# Substitutions in a minibinder against an ASCH domain-containing protein

The target was an ASCH domain-containing protein from Eubacteriales.

Target sequence: MTEIEMWNEYNKINMNAQNYEAWSFGGNTPEMPDFLADLVLRGIKTATASAYPCYLYENAPLPALGGYNIILNTKGEAVCITETLKVYKIPFDQVSEEHAYKEGEFERTLESWRKIHAEIFTKELKCIGKEFTENMIVVCEEFKVVYPIKES

Starting minibinder: NESDEELIQRIDAAAFRFLMMMGGKDPNEKQRKAFRVVEEFRKDVDELSREELEEILRFLREVIAELEQ

Folding the sequences together gives this model.
Amino acid sequence: MTEIEMWNEYNKINMNAQNYEAWSFGGNTPEMPDFLADLVLRGIKTATASAYPCYLYENAPLPALGGYNIILNTKGEAVCITETLKVYKIPFDQVSEEHAYKEGEFERTLESWRKIHAEIFTKELKCIGKEFTENMIVVCEEFKVVYPIKES
Amino acid sequence: NESDEELIQRIDAAAFRFLMMMGGKDPNEKQRKAFRVVEEFRKDVDELSREELEEILRFLREVIAELEQ
Repeated sequence: MTEIEMWNEYNKINMNAQNYEAWSFGGNTPEMPDFLADLVLRGIKTATASAYPCYLYENAPLPALGGYNIILNTKGEAVCITETLKVYKIPFDQVSEEHAYKEGEFERTLESWRKIHAEIFTKELKCIGKEFTENMIVVCEEFKVVYPIKES
Repeated sequence: NESDEELIQRIDAAAFRFLMMMGGKDPNEKQRKAFRVVEEFRKDVDELSREELEEILRFLREVIAELEQ
């Protein structure tokens, strides 16, 4: 299913939804984006975190509350649609255990979250000529899957 | 006794760790099997028996232990 096909199906359910962004997760292995997309589809991953300096470098808008995102796999196929429920900025060293659990990655603990994300952000910031610091600002986003609709 | 949901979460954690550790590496034959096991688990999670889930977790932990050496 393409992103446009999935969006059209969702619009039958929510005719007021007008815009979306389509994107895929990154990763060190080719299989990681597909794995993360499935964690989102399964409701295990309900949050993500981004380096705020990267938004500033690209002059990009922050994620919008109520925004729709179509998560793609590595073949460019649509996996699911999410709606953004919460967006906030916070220093890296103040990210909560609750956020780490919602990210759904690895053991879902704060300790594992910090280790993984310090590595990820170090690499991303290096690409824009910046250094990772524990007080750098992170953009935290919480979301839910709105398509496909899951029956209990 | 561990629920199936708790077992699945442990497999998710193991799979994530394996994928992270394999970044940028050429896999050996056992590691290529581990990639296939992760993919099949991801596609079929709701259809796997308890015994199959336990075998997947044991195998992934084995591969991870070898990578940590």

All structures and binding effects described here were computed, and however plausible, they remain unmeasured predictions.

## Trial 1: D12G+F41K

In the first parent sequence, the starting design, binder D12 formed a salt bridge with target R42, which binder F41 only grazed. With D12G+F41K, the model rated binding far less likely and could not place the binder reliably. Glycine cannot form the bridge and tends to destabilize helices, while lysine may have been repelled by the arginine.

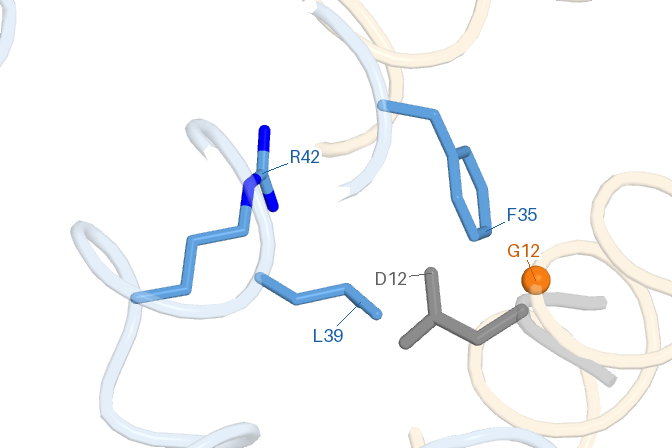
D12G near target F35, L39 and R42, with the old side chain gray, the new one orange and target residues blue. These views use one predicted model apiece and draw its polar contacts as dashes; some don't hold up in repeat predictions, and the text doesn't count them.

## Trial 2: F16N+V45D

F16N+V45D replaced binder F16, which lay against target M32, F35, L36, E105, F106 and I116, and binder V45, which brushed target R42. The variant was much less likely to bind, by the model. No dependable complex emerged. Losing a large ring from a mostly hydrophobic pocket was a plausible cause, although aspartate, a poor helix former, may have contributed.

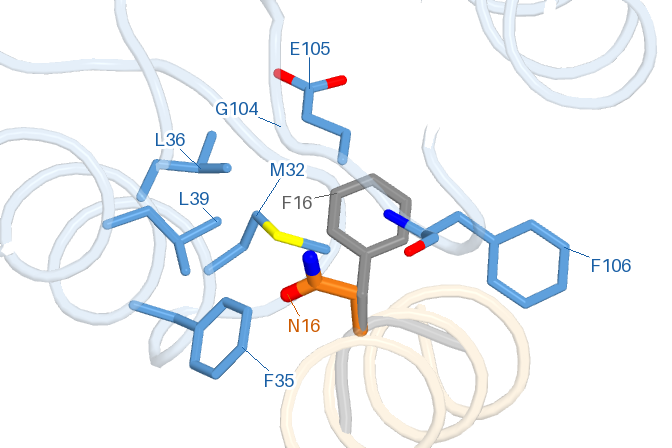
F16N, laid onto the parent's pose, with target M32, F35, L36 and F106.

## Trial 3: I8V+L19F

Binder I8 lightly touched target R42, and binder L19 rested on target E31, M32 and F35. I8V+L19F made predicted binding far less likely. Both positions kept their partners, while binder D12 gained contact with target F35 and binder R17 a salt bridge to target E107. These contacts did not explain the decline.

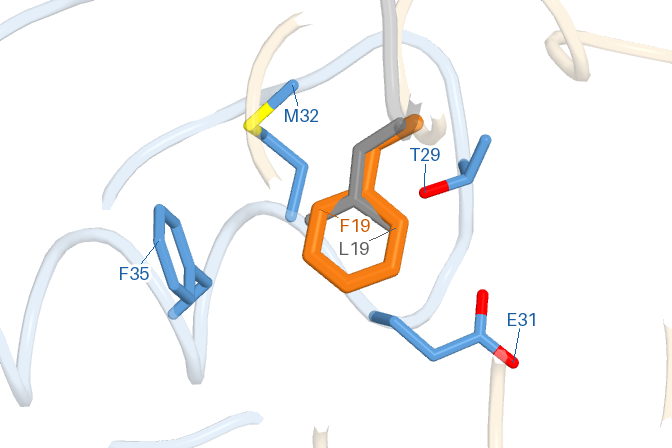
L19F beside target E31, M32 and F35.

## Trial 4: F35E

F35E acted on the binder's own F35, which leaned against target E31. By the model, the chance of binding fell sharply. The binder's position became uncertain, probably because an acid replaced a nonpolar ring next to another acid.

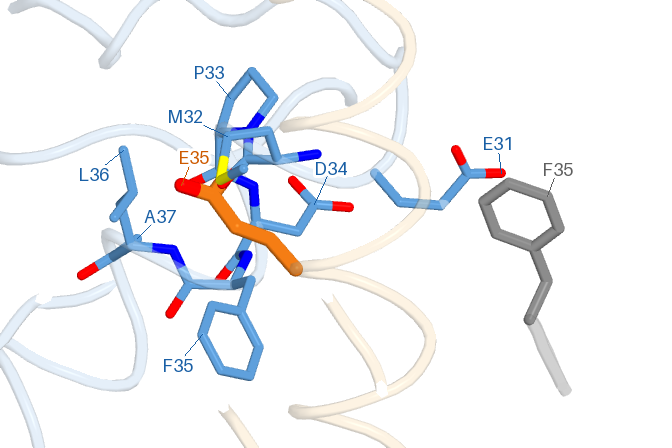
Binder F35E, overlaid on the parent's pose, near target E31, M32 and D34.

## Trial 5: A15K

Binder A15 sat against target F35 and was lengthened by A15K. The model found this variant much less likely to bind. K15 still touched that ring, but binder V38 lost it, and binder R42 lost target D34 and F35. The long side chain may have wedged the binder's second helix away.

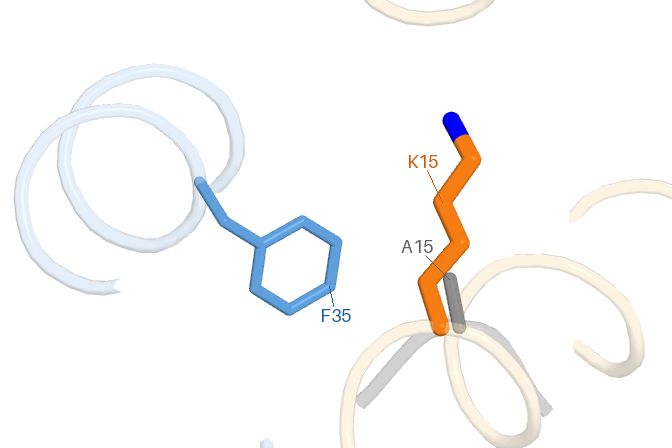
A15K beside target F35.

## Trial 6: D12S+R42Y

D12S+R42Y altered two charged binder residues: D12, paired with target R42, and R42, which lay along target D34, F35 and D38 and formed a salt bridge with D38. Binding became far less likely in the prediction, and no reliable arrangement was found. Neither neutral replacement could form a salt bridge, but their separate costs were unknown.

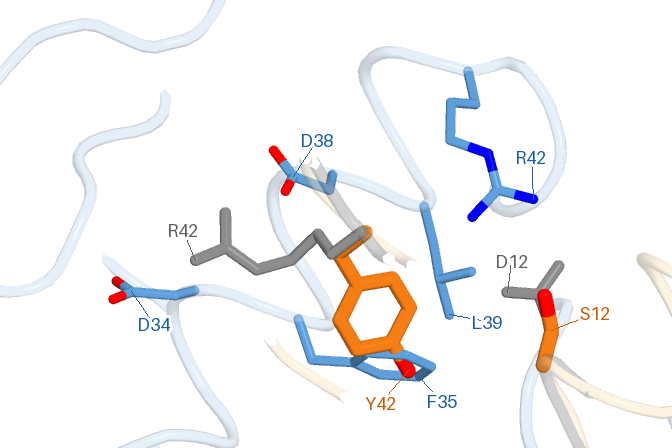
Binder D12S+R42Y, laid onto the parent's pose, with target D34, F35, D38 and R42.

## Trial 7: R17K

Binder R17 rested against target F106. R17K was more likely to bind, by the model, and became the parent sequence. Lysine kept the same contact and charge. Its slimmer end may have fitted better beside the ring, though the contacts showed no clear reason.

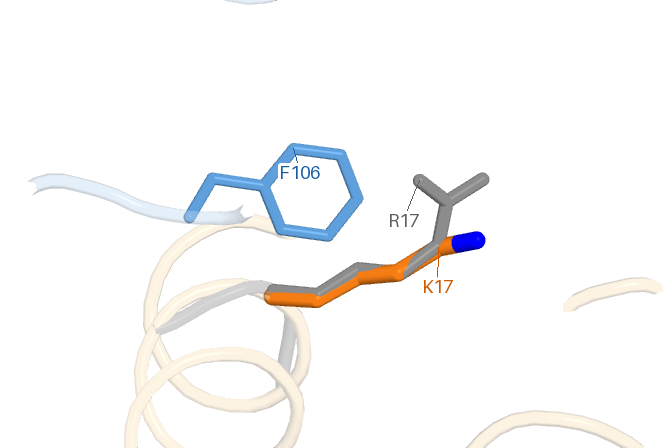
R17K beside target F106.

## Trial 8: F16Y+M20F

F16Y+M20F changed binder F16, in the pocket around target M32, F35 and F106, and binder M20, which touched target M32. The model judged binding more likely, and both substitutions were carried forward. Y16 preserved the pocket contacts and added a hydrogen bond to target E105. F20 left M32 for I116, E119 and I120 on a target helix. Either the new bond or the broader packing could have helped.

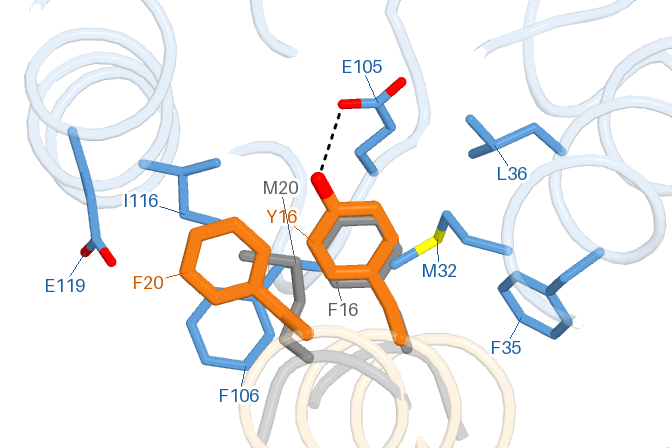
F16Y+M20F among target M32, F35, E105, F106, I116 and E119.

## Trial 9: Y16K+F20Q

Binder Y16 occupied the pocket and bonded to target E105, while binder F20 covered target I116, E119 and I120. After Y16K+F20Q, the design was far less likely to bind, by the model. It had no well-defined placement, suggesting that flexible polar chains could not replace both rings on this largely nonpolar surface.

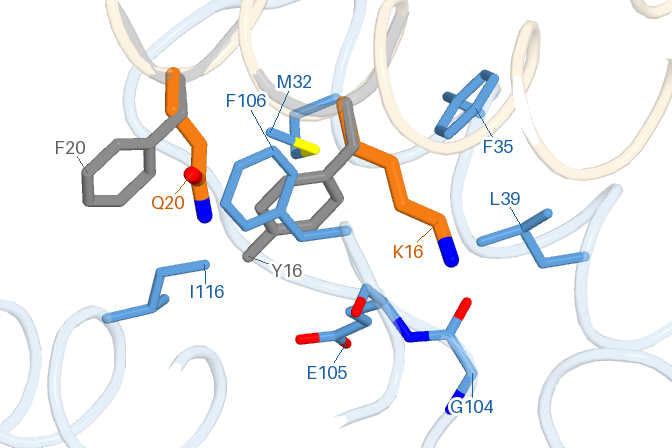
Y16K+F20Q, overlaid on the parent's pose, with target M32, F35, F106 and I116.

## Trial 10: Y16F+K17R

Y16F+K17R restored two starting residues, replacing binder Y16 in the pocket and binder K17 against target F106. The modelled likelihood of binding dropped steeply. F16 lacked the hydrogen bond to target E105 and the contact with I116. R17 kept target F106 and formed a salt bridge with E107, while binder F20 gained F106. The binder may have shifted unfavorably, but neither substitution could be singled out.

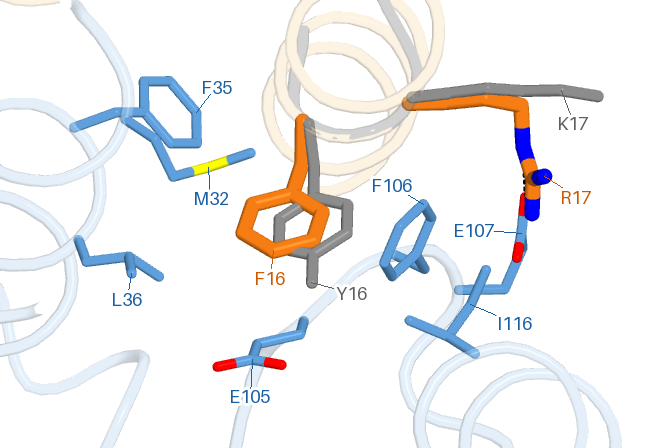
Y16F+K17R near target E105, F106, E107 and I116.

## Trial 11: R42E

R42E reversed the charge of binder R42, which contacted target D34 and F35 and paired with D38. According to the model, binding was much less likely. E42 still touched target F35 and D38, but now held a negative charge close to the aspartate, and binder L19 lost target E31. Exchanging attraction for repulsion was the probable cause.

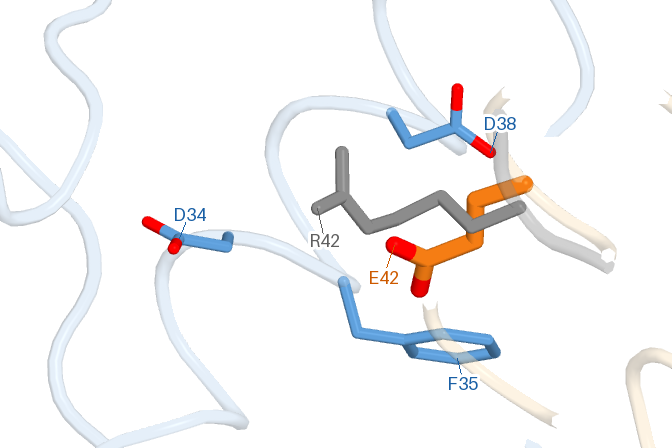
Binder R42E with target D34, F35 and D38.

## Trial 12: Y16R+F35Y

Binder Y16 filled the pocket by target E105 and F106, and binder F35 met target E31. Y16R+F35Y left the design far less likely to bind in the model, which settled on no trustworthy complex. Burying arginine seemed the harsher change, consistent with the earlier asparagine and lysine variants, but each of these included a second substitution.

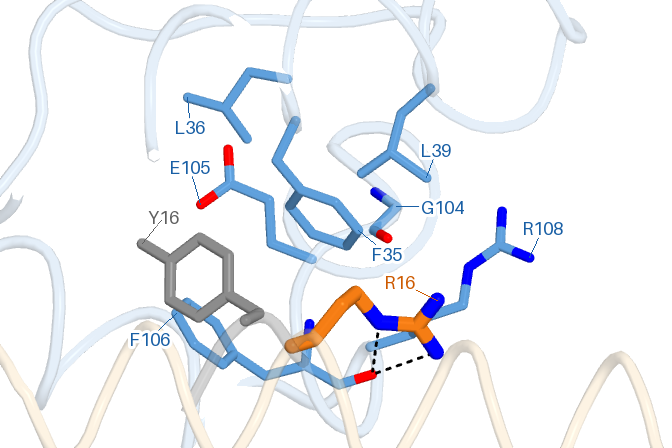
Y16R near target F35, L36, E105 and F106.

## Trial 13: F20A

F20A removed the binder ring that lay on target I116, E119 and I120. The variant was less likely to bind, by the model. A20 made only a faint contact with target M32. This single substitution supported a contribution from the ring, probably through covering the two isoleucines.

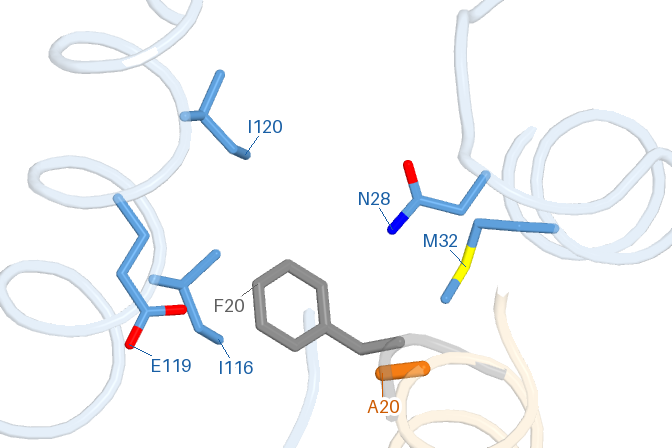
F20A with target M32, I116, E119 and I120.

## Trial 14: F41Y+V45I

Binder F41 and V45, both on the second helix, only skimmed target R42. With F41Y+V45I, the model rated binding more likely, and this variant became the parent sequence. Both new residues stayed in marginal contact with that arginine, so the contacts left the gain unexplained and credited neither substitution.

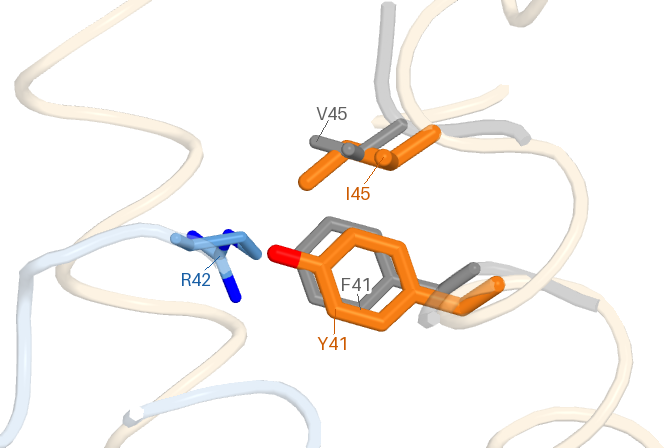
F41Y+V45I beside target R42.

## Trial 15: Y41K

Y41K replaced binder Y41, which just reached target R42. Predicted binding became far less likely. K41 had no persistent contact with the target. Repulsion from the arginine, or lost ring packing within the binder, may have been responsible. The result suggested that K41 could also have contributed to the decline in trial 1.

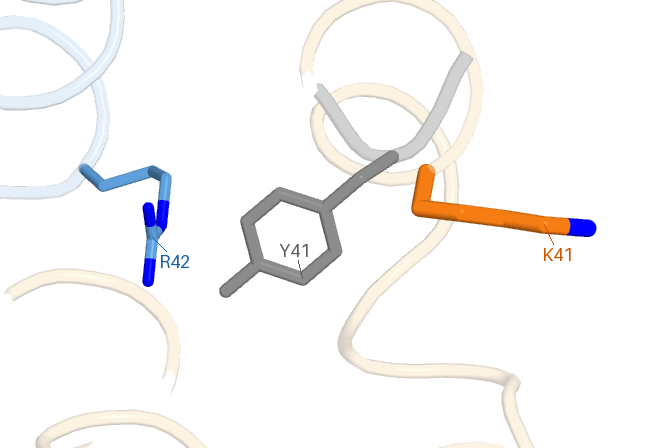
Y41K near target R42.

## Trial 16: Q9A+Y16F

Binder Q9 had no lasting target contact, whereas binder Y16 sat in the pocket, bonded to target E105. Q9A+Y16F was about as likely to bind as the parent sequence, by the model, and was not adopted. A9 remained off the interface, and F16 kept all the pocket packing without the hydrogen bond. Unless Q9A masked a loss, the ring mattered more than its hydroxyl. This pointed toward K17R in trial 10, although the parents differed.

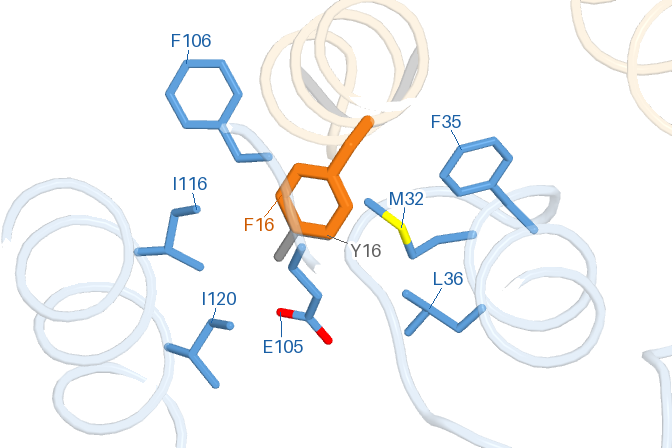
Y16F among target M32, F35, L36, E105, F106 and I116.

## Trial 17: Y41W+K43Q

Y41W+K43Q changed binder Y41, at the edge of target R42, and binder K43, which made no regular target contact. The model considered the variant less likely to bind. Neither new residue consistently touched the target. Binder F20 gained a backbone hydrogen bond to target N28, while binder R42 lost target D34. The bulkier tryptophan may have nudged the helices, but its effect was not isolated.

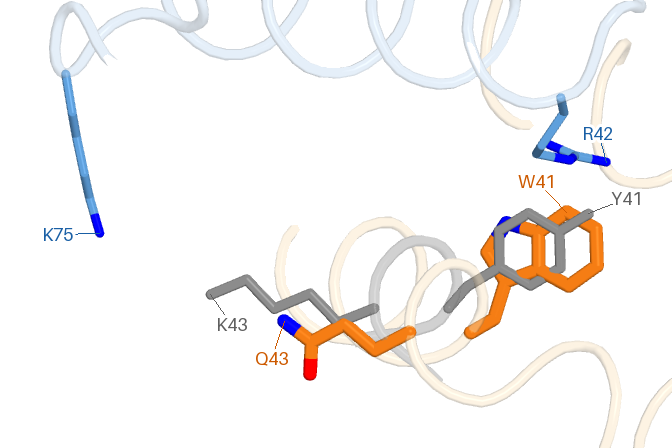
Y41W+K43Q with target R42 and K75.

## Final design and target preferences

The best design came from trial 14 and carried F16Y+R17K+M20F+F41Y+V45I. By the model, it was far more likely to bind than the starting design, and its interface was predicted with confidence.

Final sequence: NESDEELIQRIDAAAYKFLFMMGGKDPNEKQRKAFRVVEEYRKDIDELSREELEEILRFLREVIAELEQ

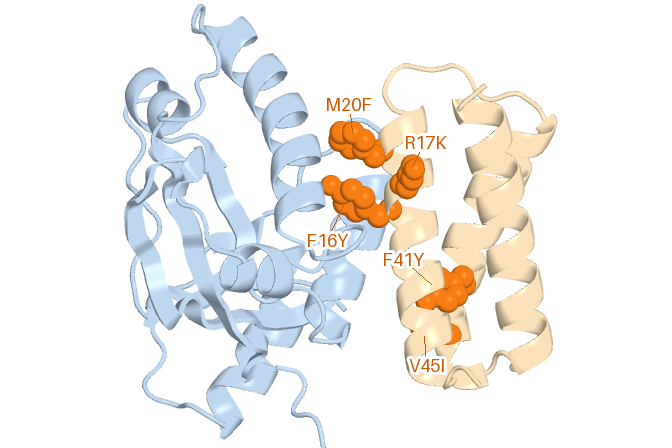
The final complex, with the target pale blue, the binder pale orange and side chains that differ from the start as orange spheres.

The predictions favored an aromatic core on the binder's first helix: tyrosine or phenylalanine at 16, in the pocket around target M32, F35 and F106, and phenylalanine at 20, over target I116 and I120. Nearby, they preferred a small alanine at binder position 15 and lysine over arginine at 17. Binder L19 and F35 were retained against target E31.

Complementary charges flanked this core, with binder R42 facing target D38 and, on less direct evidence, binder D12 facing target R42. Binder Y41 and I45 were favored as a pair at the rim.

The predictions argued against lysine at binder positions 15 or 41, an acid at 35 or 42, shortening residue 20 and, in paired substitutions, replacing the ring at 16 with a polar chain. Extra contacts alone were a poor guide, since both variants that gained a salt bridge to target E107 were predicted to be far less likely to bind.